Biochemist: What surface does the binder cover on this AraC-type DNA-binding domain-containing protein from Vibrio?

Structural biologist: A largely helical face, mixing aromatic and charged side chains, plus neighbouring loops. Every structure and effect we discuss is a prediction, with no binding measurements behind it.

Biochemist: The target sequence is: MEMNTPEAQQWKERIDSILNDAISSGEKIHMPWLVEQLAYPNRKKLERDFRRYLDTTYCEYLNKMRLHIASRMLCHENVSVKAVALSSGYQNPATFCNAFKRVFGTGPSQYRTEMIEHFHQYGCPYANGICKKKLN

The starting binder, our first baseline, is: MEKTDSEEIIEMLDEFEKENPNPSKESKEAAKKIKKILKTKTFYELAAEVEKKEKNTKASRIILGVADHYYGELQKLKQ

Modelled complex:
């Protein structure tokens, strides 16, 4: 299967949809559960397809997805870094901050400040009627 | 027949640009890069590419932050 085919794109989006939904609902995500959700024959094939299509492991992919969801949560008003860390599956805020910095190049608090200032100064990129953020 | 998430995000960005005709230089550049990458890649592929190429710069955080927001809003709408 070619990497840029409609079928490959559909597979990747199905993975993303299933994992995003599970994280949002607070489901415990583990390999046997994902094998079942995707109706895969076994874990080994699913792990192989993650490497084939996404050039990564299941664990690494899920961890990065959680950090991106966390980055979106940080832009909400009145959410503490500790609360975001816990909702992202980190028991220790320091571990979360280190992982976040590795991906985004800055800590969660600085990232929040930087992004809120950007949106405040340059307008909300979410202005299609969904974003109701008040900058004051 | 169904639009991909990437196609939906490109449309959301195009709509934003219609409603905000004088965007910042940074926002304009970010939107351009996001749309270019999402033509053939998923959001998480875009995120990996930006992480690899940009080495944790402010420009990369703006690209990621804007893309993350649109992807997040799209996921809410699909629920």
């Amino acid at each position: 299967m070619e990497m840029n085919t409609p079928e490959a794109q559909q597979w990747k989006e199905r993975i993303d949809s299933i994992l995003n939904d599970a994280i949002s609902s607070g489901e415990k995500i583990h390999m046997p559960w994902l094998v079942e959700q995707l109706a895969y024959p076994n874990r080994k094939k699913l792990e192989r397809d993650f490497r084939r299509y996404l050039d990564t492991t299941y664990c690494e992919y899920l961890n990065k997805m959680r950090l991106h969801i966390a980055s979106r949560m940080l832009c909400h008003e009145n959410v503490s870094v500790k609360a975001v860390a816990l909702s992202s599956g980190y028991q220790n805020p320091a571990t979360f901050c280190n992982a976040f910095k590795r991906v985004f190049g800055t800590g969660p608090s600085q990232y929040r400040t930087e992004m809120i200032e950007h949106f405040h100064q340059y307008g909300c990129p979410y202005a299609n009627g969904i974003c109701k953020k008040k900058l004051n | 027949m169904e639009k991909t998430d990437s196609e939906e995000i490109i449309e959301m960005l195009d709509e934003f640009e219609k409603e905000n005709p004088n965007p910042s230089k940074e926002s304009k550049e970010a939107a351009k890069k996001i749309k270019k990458i999402l033509k053939t890649k998923t959001f998480y592929e875009l995120a990996a590419e930006v992480e690899k190429k940009e080495k944790n710069t402010k420009a990369s955080r703006i690209i990621l932050g804007v893309a993350d927001h649109y992807y997040g809003e799209l996921q809410k709408l699909k629920q």

The first mutant has F to L at position 43, E to D at 51 and L to I at 77. What do those residues touch?

Structural biologist: Binder F43 rests on target H68, E51 pairs with K64 and touches V103, and L77 grazes I130. The mutant is predicted to destabilize the complex greatly, leaving no reliable pose. The shorter aspartate might miss K64, but any of the mutations could be responsible.

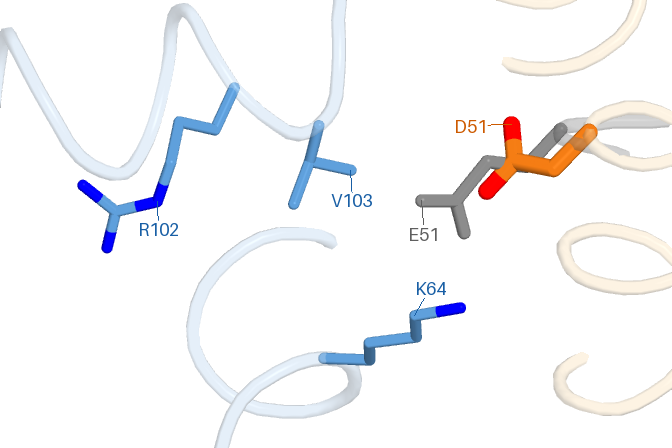
E to D at position 51 near target K64, R102 and V103, with the old side chain gray, the new one orange and target residues blue. These views use one predicted model apiece and draw its polar contacts as dashes; some don't hold up in repeat predictions, and the text doesn't count them.

Biochemist: What about I to L at position 62, where the isoleucine lies against target H118?

Structural biologist: It is predicted to bind far more weakly. Leucine meets target M115 instead, the binder shifts, and its T4 and D5 lose target E13. The side chains are the same size, so isoleucine's branching probably matters.

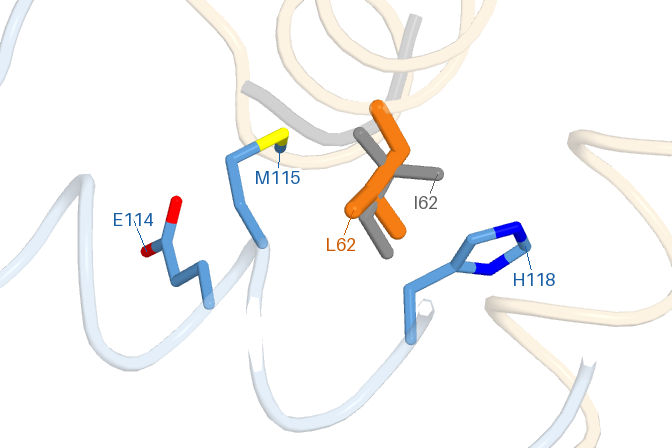
I to L at position 62, with target E114, M115 and H118.

Biochemist: And G to W at position 65, D to E at 68 and Y to Q at 71?

Structural biologist: Binder G65 skims target Y111 and M115. D68 hydrogen-bonds to H68 and S71 and forms a salt bridge with R72, while Y71 hydrogen-bonds to target N20. This combination is predicted to destabilize the complex severely, and no placement is trustworthy. Crowding by tryptophan and disrupted polar contacts are both plausible.

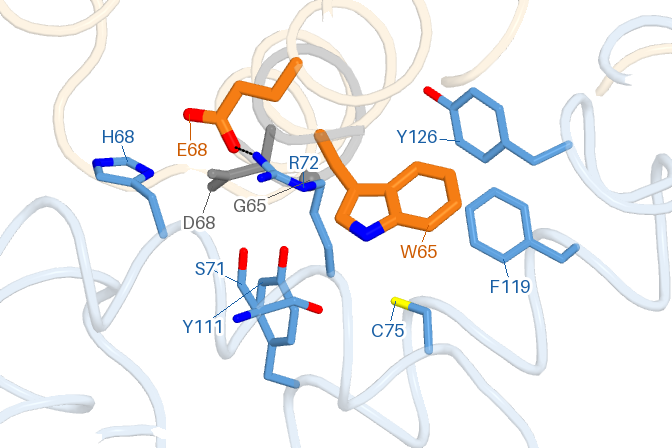
G to W at position 65 and D to E at 68, with target H68, S71, R72 and Y111.

Biochemist: Take S to P at position 27, R to K at 61 and G to R at 65.

Structural biologist: Besides that glycine, this changes S27, which hydrogen-bonds to target H118, and R61, which bonds to the F104 backbone, lies against F104, T106 and Y111, and pairs with E114. The mutant is predicted to bind much more weakly. In a shifted pose, P27 meets Y126 and R65 reaches C75, M115 and F119. K61 keeps E114 and touches M115 but loses arginine's other partners, so charge alone may not suffice.

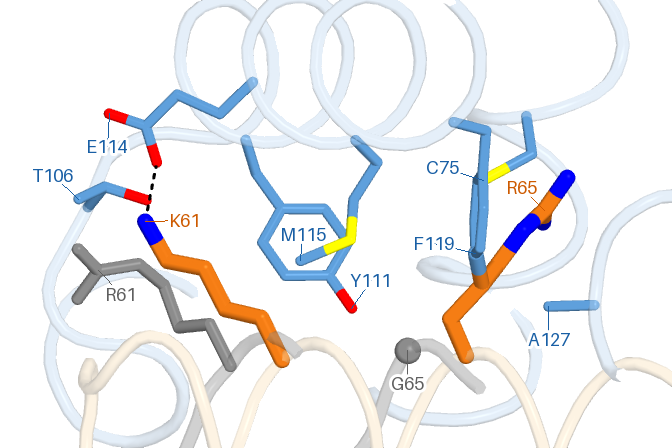
R to K at position 61 and G to R at 65, with target Y111, E114, M115 and F119.

Biochemist: What does D to L at position 68 do alone?

Structural biologist: It removes the aspartate serving target H68, S71 and R72, and is predicted to destabilize the complex greatly. No credible pose emerges. Leucine offers neither charge nor side-chain hydrogen bonds, which this polar site apparently needs.

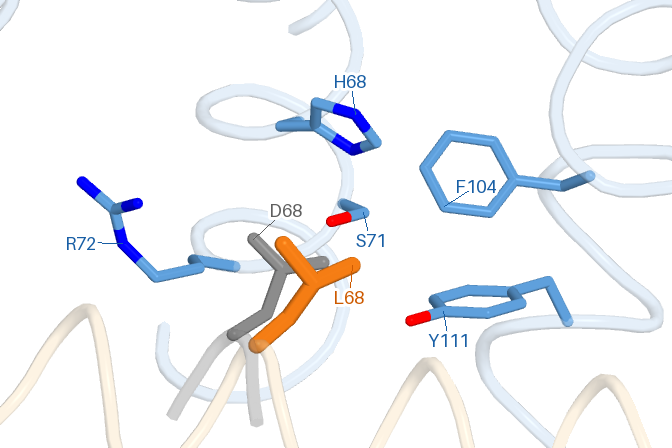
D to L at position 68, with target H68, S71 and R72.

Biochemist: How about D to F at position 5, E to R at 26 and E to D at 45?

Structural biologist: Binder D5 makes a backbone hydrogen bond to target E13 despite their like charges, E26 brushes H118 and Y122, and E45 pairs with K12. The mutant is predicted to bind far more weakly, with its placement uncertain. Shortening E45 could strain its salt bridge, though that mutation isn't isolated.

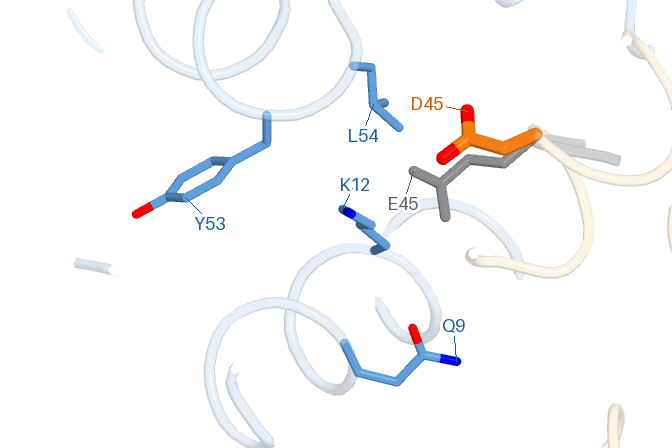
E to D at position 45 near target K12 and L54, with the mutant laid onto the baseline's pose.

Biochemist: And N to W at position 20 of the binder?

Structural biologist: That loop asparagine has no consistent partner. The mutation is predicted to stabilize the complex, and this mutant becomes the baseline. Tryptophan settles against target G123, so its broad ring probably covers previously unused surface.

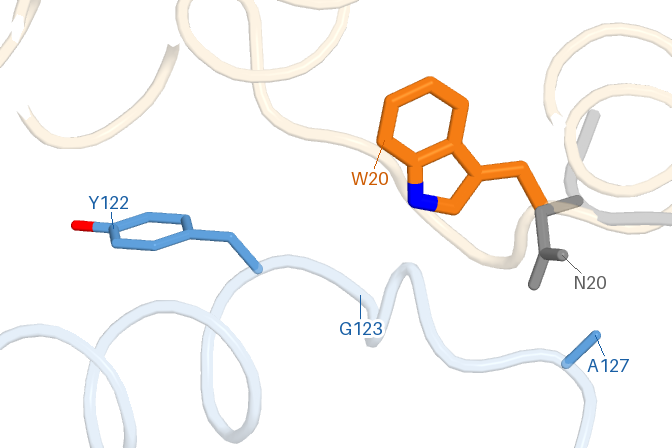
N to W at position 20, with target Y122, G123 and A127.

Biochemist: On that baseline, what about A to L at position 47, I to L at 62 and Q to R at 79?

Structural biologist: A47 touches target H68, I62 touches H118, and Q79 grazes D21 and S24. The mutant is predicted to bind much more weakly. Both leucines keep those partners and R79 barely reaches D21, but binder F43 and Y44 lose H68, and Y44 loses its hydrogen bond to target N20. L47 may crowd them, although L62 is already costly alone in the starting design.

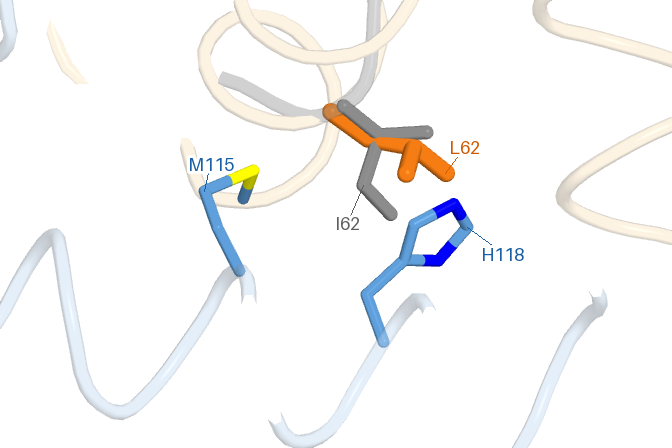
I to L at position 62, with target M115 and H118.

Biochemist: Consider F to L at position 16, S to L at 27 and T to N at 57.

Structural biologist: Binder F16 sits on target P125, S27 hydrogen-bonds to H118, and T57 has no regular contact. This mutant is predicted to bind more tightly, so all its mutations join W20 in the baseline. L16 keeps P125, N57 stays free, and L27 lies against H118 and Y122. Binder P21, K55 and K58 also pick up contacts. Leucine covering those rings is a plausible reason, but the credit can't be divided.

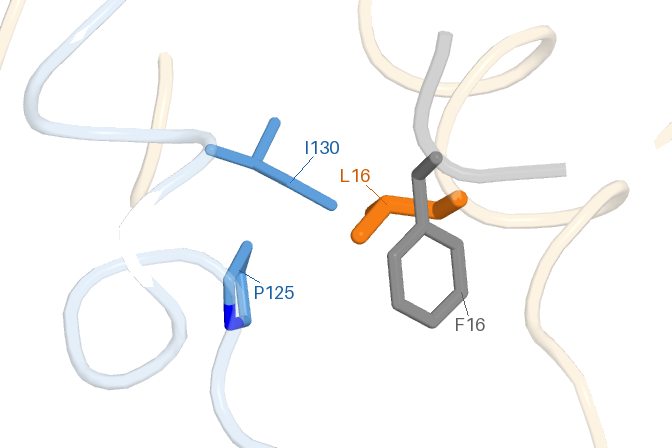
F to L at position 16 near target P125 and I130, with the old binder laid onto the new pose.

Biochemist: What happens with E to Y at position 15, L to D at 27 and E to Y at 51?

Structural biologist: E15 skims target I130, L27 covers H118 and Y122, and E51 pairs with K64. Together they are predicted to destabilize the complex markedly. Y15 gains I130 and Y51 meets H68, V103 and F104, but the salt bridge goes and D27 hardly touches Y122. The added aromatic packing seemingly cannot repay those losses.

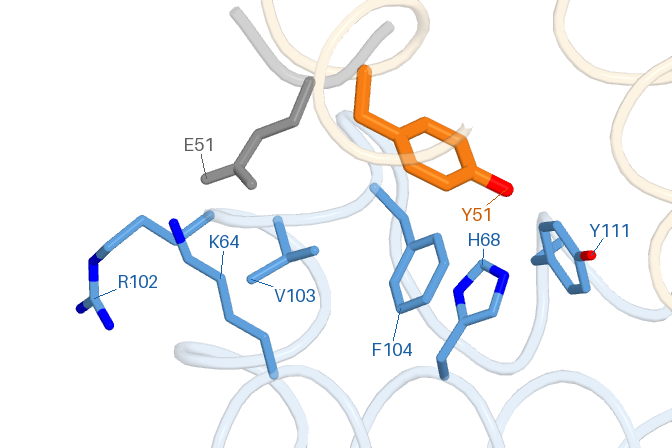
E to Y at position 51, with target K64, H68, V103 and F104.

Biochemist: And Y to F at position 70?

Structural biologist: Binder Y70 lies against target Y126, with a backbone hydrogen bond. Predicted binding is about the same, so the baseline stands. F70 meets P125, I130 and C131, and binder M12 gains contacts while L16 loses P125. The hydroxyl looks dispensable.

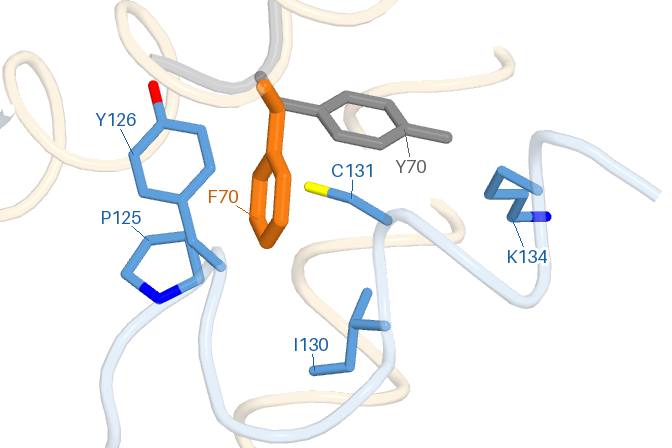
Y to F at position 70, with target P125, Y126, I130 and C131.

Biochemist: What about Q to E at position 79, which only brushes target D21 and S24?

Structural biologist: It is predicted to leave stability essentially unchanged, and we keep the glutamine. E79 sits near the like-charged D21, but a chain end can probably move enough to ease the repulsion.

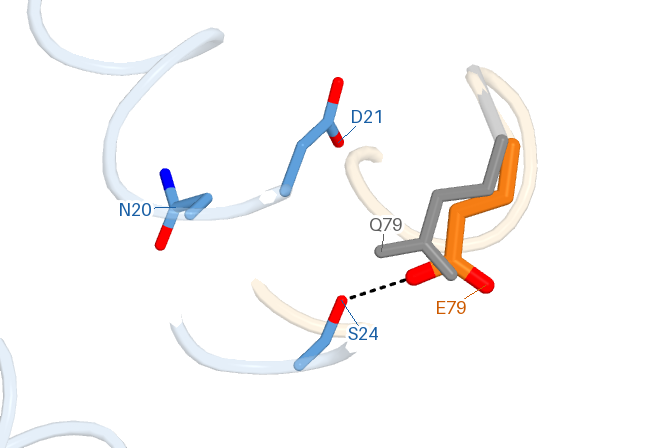
Q to E at position 79, with target N20, D21 and S24.

Biochemist: And F to Q at position 43?

Structural biologist: In this baseline F43 only grazes target H68. The mutant is predicted to bind more weakly. Q43 has no stable partner, and although binder H69 gains P125, L16 loses it, R61 loses Y111 and D68 packs less against H68. The ring may support the binder's own fold; its direct contact explains little.

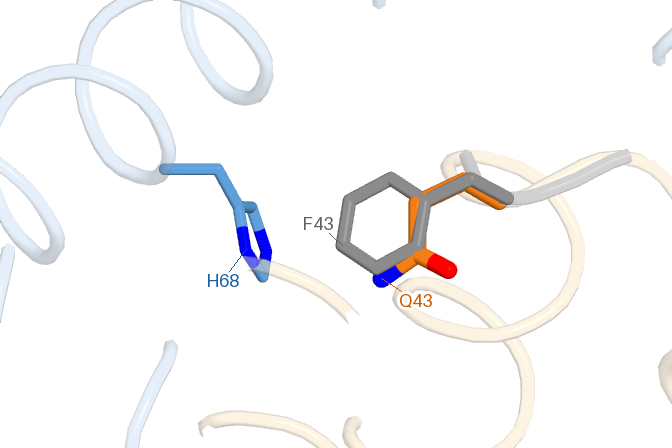
F to Q at position 43, with target H68.

Biochemist: Take P to L at position 23, I to R at 62 and Y to A at 71.

Structural biologist: P23 skims target Y122, I62 rests on H118, and Y71 hydrogen-bonds to N20. These mutations are predicted to destabilize the complex substantially. L23 meets Y122 and R62 keeps H118, but alanine cannot bond to N20, and binder P21, K55 and K58 lose contacts. Again, merely touching H118 seems insufficient, though the causes are entangled.

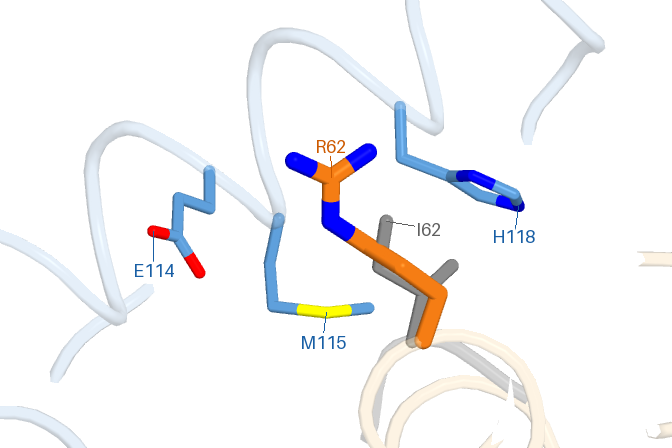
I to R at position 62, with target E114, M115 and H118.

Biochemist: How does E to D at position 19 fare?

Structural biologist: Binder E19 has no lasting target contact. The prediction shows no appreciable change in binding, so the baseline stays. D19 is equally unengaged and keeps the charge, while small gains and losses around target P125 and Y126 apparently cancel.

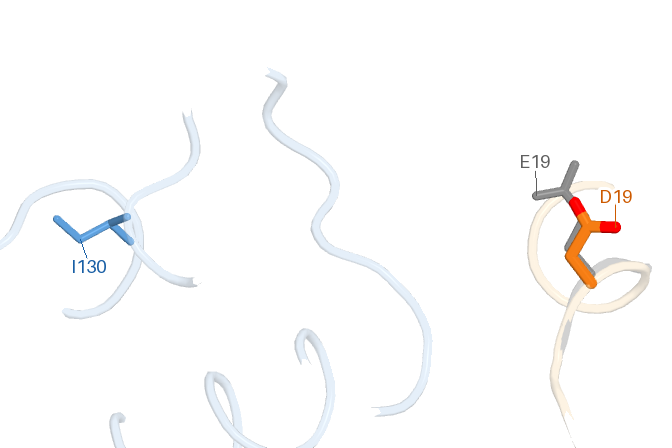
E to D at position 19, with target I130.

Biochemist: And W to T at position 20, G to I at 65 and H to V at 69?

Structural biologist: W20 now leans on target Y122, G65 skims Y111 and M115, and H69 nestles among R72, C75, F119 and Y126. The mutant is predicted to bind far more weakly, without a dependable pose. Removing rings while adding bulk at the glycine could spoil the fit in several ways.

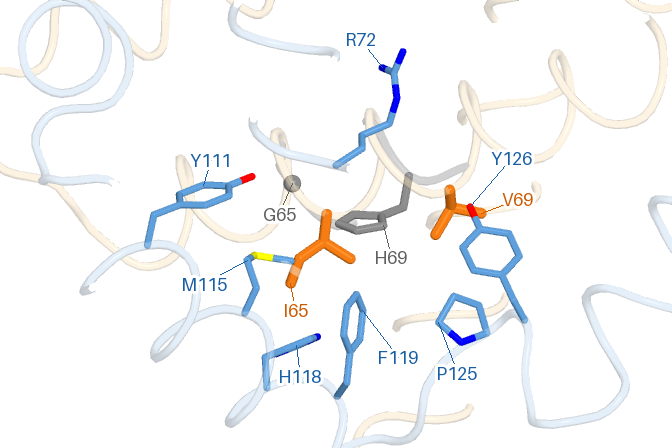
H to V at position 69 and G to I at 65 near target R72, M115, F119 and Y126, with the mutant laid onto the baseline's pose.

Biochemist: Which design is best overall?

Structural biologist: The baseline carrying L16, W20, L27 and N57. It is predicted to bind far more tightly than the start, with a confidently modelled interface.

Its sequence is: MEKTDSEEIIEMLDELEKEWPNPSKELKEAAKKIKKILKTKTFYELAAEVEKKEKNNKASRIILGVADHYYGELQKLKQ

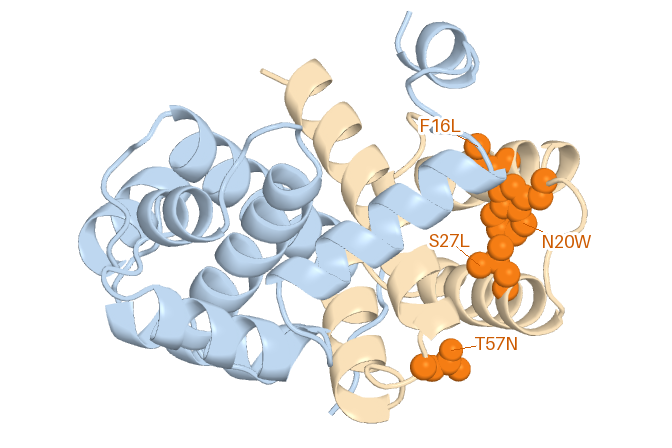
The whole final complex, with the target pale blue, the binder pale orange and side chains that differ from the start as orange spheres.

Biochemist: So what does this target want from a binder?

Structural biologist: The predictions favor aspartate at binder position 68 for target H68, S71 and R72, isoleucine at 62 against H118, and tryptophan at 20 near Y122 and G123. Single mutations support those choices, and phenylalanine at 43. Leucine at 27, covering H118 and Y122, is favored as part of a combination.

With less direct evidence, they favor keeping binder R61 between target F104 and E114, long acidic side chains at 45 and 51 for K12 and K64, tyrosines at 44 and 71 for hydrogen bonds to N20, and H69 beside F119 and Y126. Positions 19, 70 and 79 tolerate conservative changes. Avoid a nonpolar residue at 68 and even subtle reshaping at 62, and be wary of bulk at 65, where every replacement belongs to a mutant predicted to bind far more weakly.